Student: How does an antibody grip a site where acidic side chains, which favor water, surround exposed hydrophobic ones? Our target is an acyl carrier protein from Clostridia.

Target: MTIDKIKEVLADHLDMDTAGITSETTFDDLGIDSLETVEIMMELEDEFGIEISVADVGKTVGSLVEYIDSKKE

Starting antibody Fv: VH: QVQLVQSGAEVKKPGASVKVSCKASGYTFTTSFINWMRQAPGQGLEWMGWISPKRGYPKYADKFQGRVTFTLDTSISTAYMELSRLRSDDTAVYYCARTKRGSGVFDYWGQGTLVTVSS VL: DVVMTQSPLSLPVTLGQPASISCRSSQSLDDSNGATYLHWYLQKPGQSPQLLIYKVSNRASGVPDRFSGSGSGTDFTLKISRVEAEDVGVYYCMQVLDGLATFGQGTKLEIK

Predicted starting complex, target first:
């Protein structure tokens, strides 16, 4: 599941518990700044074999899931 | 406590390269991004990019893409910025700064390194 | 590419009087990660820059409460309620959007 992989990346990068994350959670809610967001997106590009345009991804975990699912091919 | 100490001033000729070091102490080096800025004499601050010590991911401002390289030596908590094919308008004070996680601010800055490019 | 425009570029102020510095971005900063990453730095003469205000309105540790920041969207303001001699220097706004940072041109505050 895309969200499970995203939570795995978040846990690894930020040493955080991801149990409370919902599709409505913003990256700022998680204490993730704009630079960290770019780093996370680079990791997810490698994990899913896709290109991620950070400007096109919204500000929530749910929007990231939808973006990645739209790009999986 | 937190301290970023940069290498000393450099004088270079056009066409050469320069490598500036930034040694961090007083915190765990892998917990913060290192940003690089420069400031030409009498001019404002210009962001050059950042590098993440945790994964080694660099990001460069478009203006410097292809001319600048950021590297790390995590064993000595040191970041490096190398700028190639120097021109006279690269004369500036170069700064490193760490990013405070969660806010994206540069909370601690190095003392600056003057790089002078002259024939 | 986000362009940050400060005004005024030169700001002579009488001691004890208020000062105000404007910073405008070429695009909205409101929706970055669910926060607005707009920051202010002060570079005193001969020194490295130092953090003053982060995320629009939060004072950094040790910054006096006569400094305040405000704004949203594309328009941001730094205010000093009563200018003191130690406030002399160049003030920079900086934005961070999509992992890319941009400084304004700087505002030089001087005592007249």
């Amino acid at each position: 599941m895309t969200i499970d992989k995203i939570k795995e990346v978040l846990a690894d990068h930020l040493d955080m518990d991801t149990a409370g994350i919902t599709s409505e959670t913003t990256f700022d809610d998680l204490g993730i700044d704009s630079l960290e967001t770019v780093e996370i997106m680079m990791e997810l590009e490698d994990e899913f074999g896709i290109e991620i345009s950070v400007a096109d991804v919204g500000k929530t975990v749910g929007s990231l899931v939808e973006y990645i699912d739209s790009k999986k091919e | 406590q937190v301290q970023l100490v940069q290498s000393g001033a450099e004088v270079k000729k056009p066409g050469a390269s320069v490598k500036v070091s930034c040694k961090a102490s007083g915190y765990t080096f892998t917990t913060s991004f290192i940003n690089w800025m420069r400031q030409a004499p009498g001019q404002g601050l210009e962001w050059m990019g950042w590098i993440s010590p945790k994964r080694g991911y660099p990001k460069y401002a478009d203006k410097f893409q292809g001319r600048v390289t950021f590297t790390l030596d995590t064993s000595i908590s040191t970041a490096y910025m190398e700028l190639s094919r120097l021109r006279s308008d690269d004369t500036a004070v170069y700064y490193c700064a760490r990013t405070k996680r969660g806010s994206g601010v540069f909370d601690y800055w190095g003392q600056g390194t003057l790089v002078t490019v002259s024939s | 590419d986000v362009v940050m425009t400060q005004s005024p570029l030169s700001l002579p102020v009488t001691l004890g009087q208020p000062a105000s510095i404007s910073c405008r971005s070429s695009q909205s900063l409101d929706d970055s990660n669910g926060a607005t990453y707009l920051h202010w730095y002060l570079q005193k003469p001969g020194q490295s820059p130092q953090l003053l205000i982060y995320k629009v309105s939060n004072r950094a540790s040790g910054v006096p409460d006569r400094f305040s920041g405000s704004g949203s969207g594309t328009d941001f303001t730094l205010k000093i309620s009563r200018v003191e001699a130690e406030d002399v220097g160049v003030y920079y706004c900086m934005q961070v959007l999509d992992g890319l940072a941009t400084f304004g041109q700087g505002t030089k505050l001087e005592i007249k």

Tutor: It has to cover nonpolar surface while finding partners for the charges it buries. All structures and binding outcomes here are computed, with none measured in an experiment. Numbering runs sequentially along each chain, and each step is compared with the parent, the best design so far.

Student: What does heavy-chain G104K + light-chain N33R do?

Tutor: It ranks about level, so the parent stays. In a different pose, heavy-chain Lys104 forms salt bridges with target Asp33 and Glu36. Light-chain Arg33 also pairs with Glu36, but loses the asparagine's hydrogen bonds, including one to target Thr37. Gains and losses may cancel.

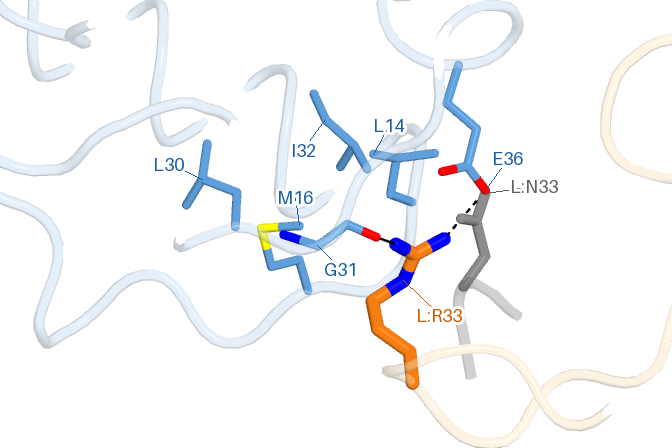
Light-chain N33R near target Gly31 and Glu36, with the old binder laid onto the new pose; the old side chain is gray, the new orange and target residues blue. Each close-up shows one of several predicted models, with close polar atoms joined by dashes; only those that persist from model to model count as bonds in the text.

Student: And heavy-chain G104D + light-chain V96A?

Tutor: That ranks lower. The original residues only graze target Asp33, Ser34 and Leu35, and the variant cannot be placed reliably. Repulsion between the new aspartate and target Asp33 is plausible, but neither change is isolated.

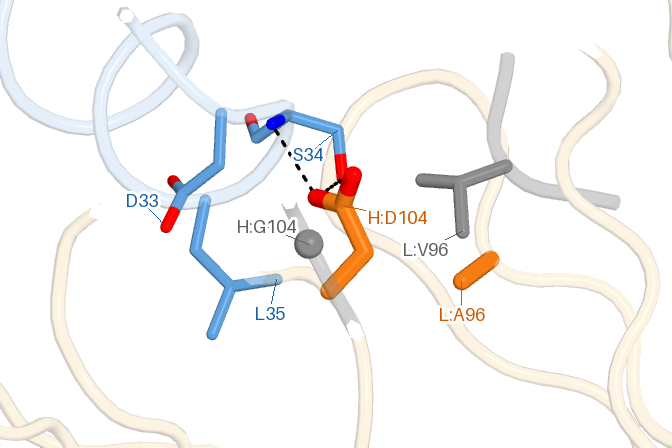
Heavy-chain G104D + light-chain V96A beside target Asp33, Ser34 and Leu35.

Student: What about light-chain S32I?

Tutor: It ranks higher and becomes the parent. In CDR-L1, serine has no lasting contact, whereas isoleucine rests against target Phe27, Thr37, Val54 and Val57. Covering this largely nonpolar patch probably helps. Light-chain Asp30 also gains a salt bridge to target Lys59.

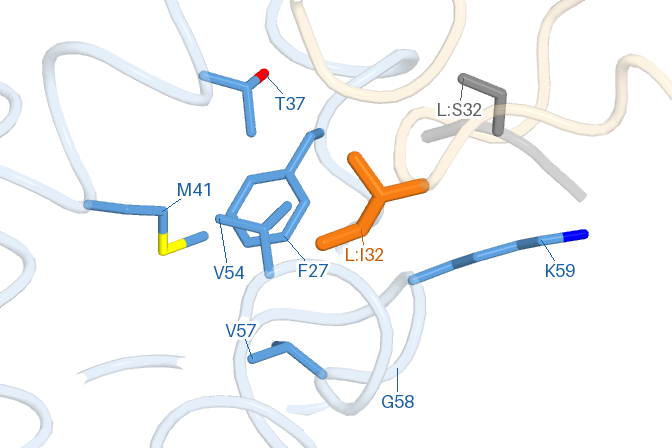
Light-chain S32I with target Phe27, Thr37, Val54 and Val57.

Student: How does heavy-chain T99W fare?

Tutor: Lower than the parent. Tryptophan keeps this CDR-H3 position's contact with target Leu35 and adds a hydrogen bond to Glu39, but the pose is different, suggesting that the original arrangement cannot accommodate the ring.

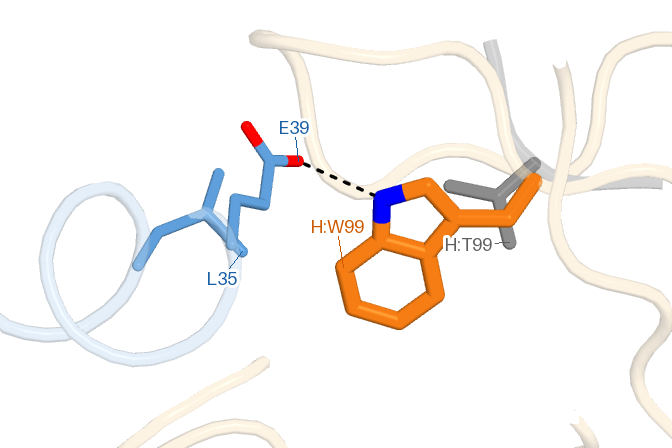
Heavy-chain T99W near target Leu35 and Glu39, with the old binder laid onto the new pose.

Student: And heavy-chain G102K + light-chain V96T?

Tutor: The pair ranks far lower, without a dependable pose. In the parent, heavy-chain Gly102 hydrogen-bonds through its backbone to target Asp33, while light-chain Val96 skims target Ser34 and Leu35. The loop may need glycine's flexibility, though either change could be responsible.

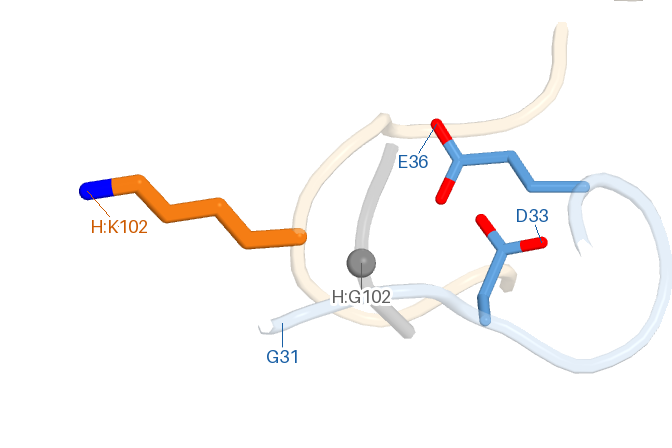
Heavy-chain G102K near target Asp33 and Glu36, with the variant laid onto the parent's pose.

Student: What happens with light-chain G34H + D98P?

Tutor: It ranks far lower, and its placement is uncertain. Light-chain Gly34 hardly meets the target, but Asp98 touches target Val54 and makes a backbone hydrogen bond to target Ser34. Proline restricts the backbone and lacks an amide hydrogen, so it may disrupt CDR-L3; histidine could contribute too.

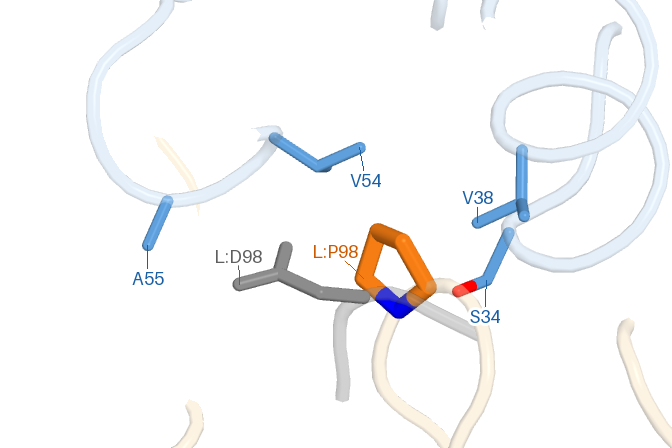
Light-chain D98P near target Ser34 and Val54, with the variant laid onto the parent's pose.

Student: And heavy-chain G104L + light-chain N33Y?

Tutor: This step ranks lower. Leucine reaches target Leu35, and tyrosine keeps the hydrogen bond to target Thr37. However, the bonds to the backbone of target Asp28 and Ile32 disappear, as does the salt bridge to Lys59. The added packing apparently fails to compensate.

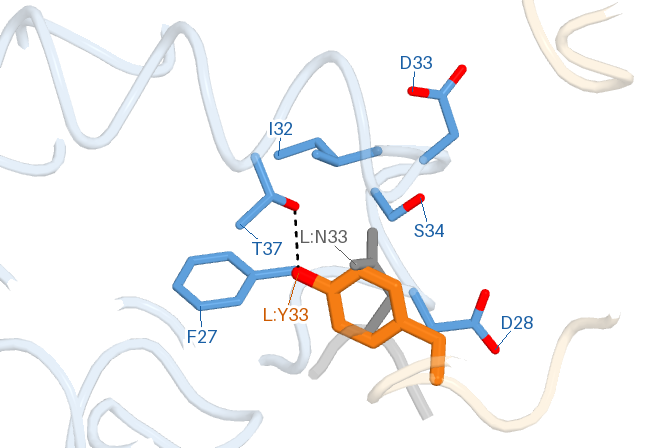
Light-chain N33Y with target Phe27, Ser34 and Thr37.

Student: What about heavy-chain F33L + P58T?

Tutor: Together they rank higher, and both carry forward. In CDR-H1, leucine keeps target Leu35 but gives up phenylalanine's contacts with Glu36 and Glu39. Position 58 in CDR-H2 only brushes target Met42 either way. Heavy-chain Trp50 trades target Leu35 for Glu39 and Met42, so the benefit may come from repacking, with neither change clearly responsible.

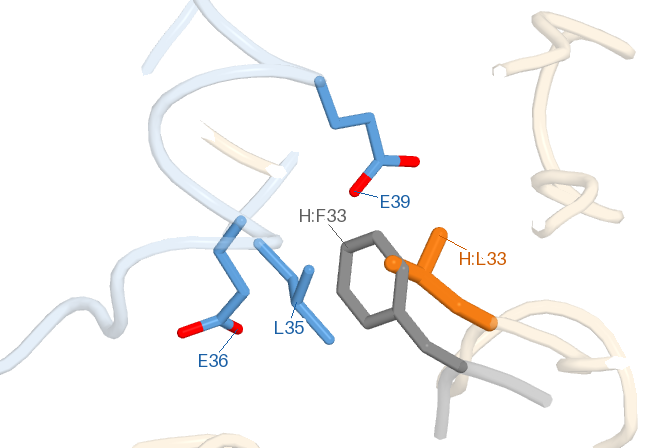
Heavy-chain F33L facing target Leu35, Glu36 and Glu39.

Student: And the reversal, light-chain I32S?

Tutor: The rank is essentially unchanged, and the parent keeps isoleucine. Serine lets go of target Phe27, Thr37 and Val54, but light-chain Ala35, Tyr37 and Lys55 all engage target Asp28. Those contacts may replace what the hydrophobic patch supplies.

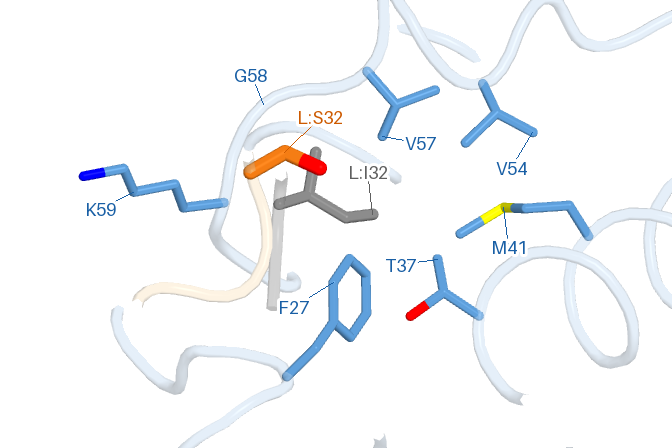
Light-chain I32S beside target Phe27, Thr37, Val54 and Lys59.

Student: How about heavy-chain Y57I + light-chain N33R?

Tutor: That combination ranks lower. Isoleucine retains target Met42 but loses tyrosine's contact with Glu43 and hydrogen bond to Asp46. Arginine bonds to the backbone of target Val54 and Val57, abandoning asparagine's bonds to target Ile32 and Thr37. Either loss could matter.

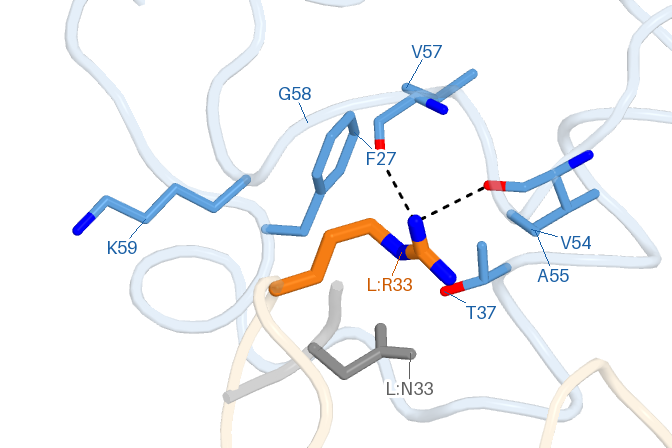
Light-chain N33R among target Phe27, Val54, Val57 and Lys59.

Student: And heavy-chain L33F + light-chain V96I?

Tutor: It ranks higher, giving a new parent. Phenylalanine again spans target Leu35, Glu36 and Glu39. In CDR-L3, isoleucine keeps valine's contact with target Leu35 and adds a backbone hydrogen bond to Ser34. A snugger fit around Leu35 may explain their joint gain.

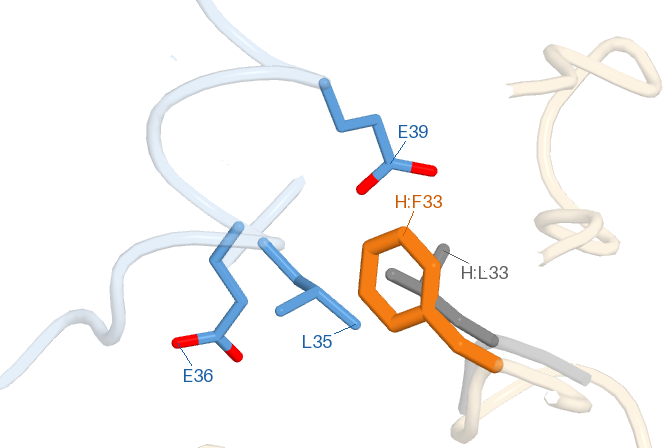
Heavy-chain L33F against target Leu35, Glu36 and Glu39.

Student: What does light-chain D31G do?

Tutor: It lowers the rank. Both residues scarcely touch the target, so direct contacts do not explain it. Glycine may loosen CDR-L1. Elsewhere, heavy-chain Trp50 loses target Met42, and heavy-chain Gly104 loses its bond to target Asp33.

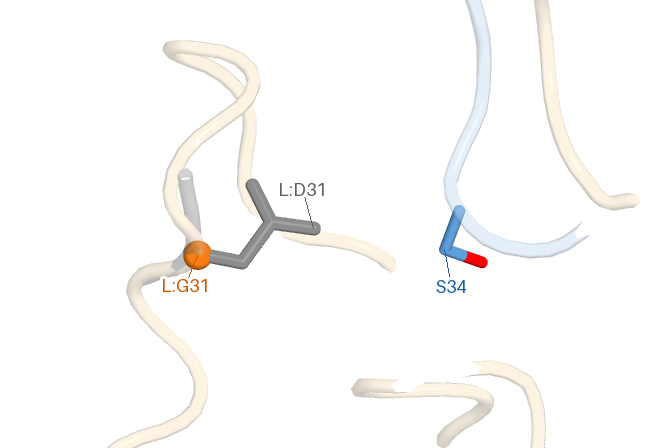
Light-chain D31G near target Ser34.

Student: And heavy-chain Y57W + light-chain Y37N?

Tutor: This variant ranks lower. Tryptophan still covers target Met42, but the hydrogen bonds to Glu43 and Asp46 vanish. The shorter asparagine loses tyrosine's hold on target Ile32, Asp33 and Ser34. Either position may need a ring tipped with a hydroxyl.

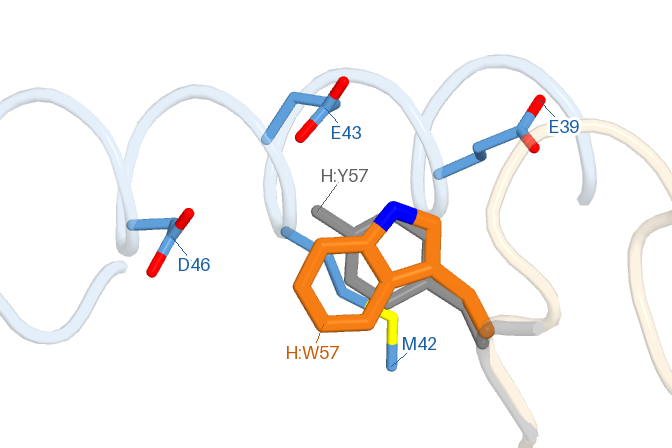
Heavy-chain Y57W with target Met42, Glu43 and Asp46.

Student: What about heavy-chain R101K + light-chain I32Y?

Tutor: It comes out lower. Lysine preserves the salt bridge to target Glu36 without arginine's packing. Tyrosine loses isoleucine's contacts with target Phe27, Val57 and Gly58, perhaps because its ring fits poorly. Since serine is tolerated there in an earlier parent, losing that patch may not be the whole cause.

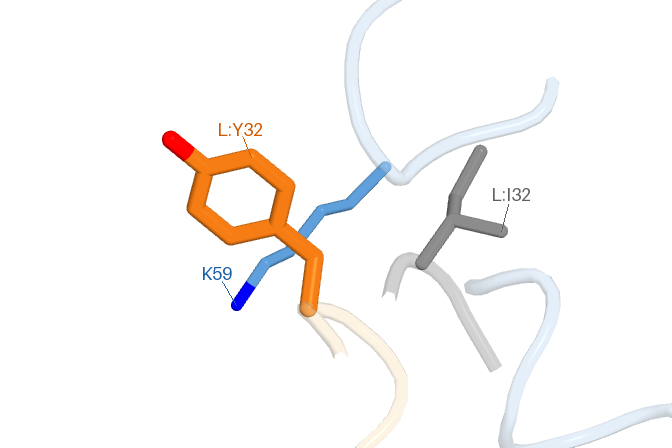
Light-chain I32Y near target Lys59, with the old binder laid onto the new pose.

Student: And heavy-chain R55T + light-chain D31L?

Tutor: That ranks far lower. Threonine hydrogen-bonds to target Glu39, but arginine's salt bridge to Glu43 is gone and the pose shifts. Leucine finds no stable contact where aspartate grazes the target. Both the lost charge pair and an altered CDR-L1 could contribute.

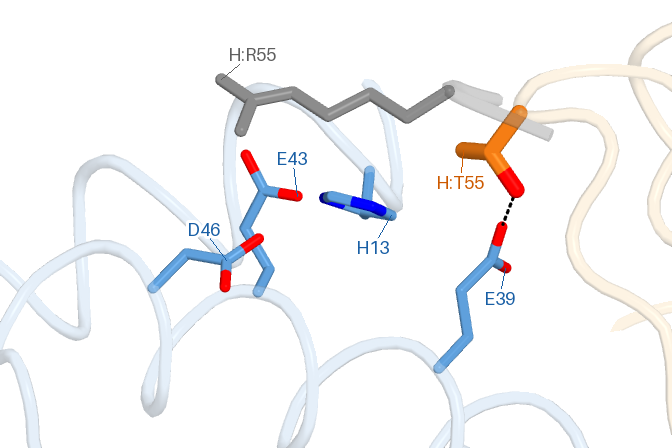
Heavy-chain R55T near target Glu39 and Glu43.

Student: Which design ranks highest overall?

Tutor: The one carrying heavy-chain P58T and light-chain S32I + V96I. It ranks far higher than the start, with moderate confidence in its predicted interface.

Its sequence: VH: QVQLVQSGAEVKKPGASVKVSCKASGYTFTTSFINWMRQAPGQGLEWMGWISPKRGYTKYADKFQGRVTFTLDTSISTAYMELSRLRSDDTAVYYCARTKRGSGVFDYWGQGTLVTVSS VL: DVVMTQSPLSLPVTLGQPASISCRSSQSLDDINGATYLHWYLQKPGQSPQLLIYKVSNRASGVPDRFSGSGSGTDFTLKISRVEAEDVGVYYCMQILDGLATFGQGTKLEIK

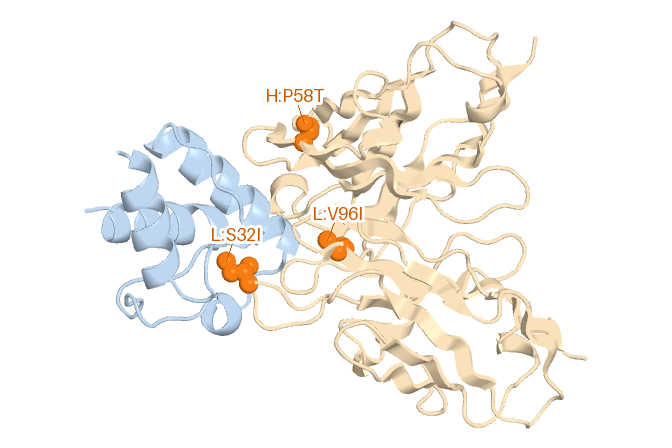
The final complex, with the target pale blue, the binder pale orange and side chains that differ from the start as orange spheres.

Student: So what does this target want from a binder?

Tutor: The predictions favor nonpolar packing bordered by well-placed polar partners. Heavy-chain Phe33 and Trp50 and light-chain Ile96 surround target Leu35. Light-chain Ile32 covers target Phe27, though its benefit depends on the parent. Heavy-chain Arg55 and Arg101 pair with target Glu43 and Glu36, while heavy-chain Tyr57 and light-chain Asn33 and Tyr37 supply hydrogen bonds. Heavy-chain Gly102 and Gly104 offer their backbones to target Asp33.

The predictions disfavor tryptophan at heavy-chain position 99 and glycine in place of light-chain Asp31. Paired changes also caution, less directly, against replacing those arginines, tyrosines or heavy-chain Gly102, or putting proline at light-chain position 98. Extra bulk or positive charge is not enough when it displaces contacts that already fit.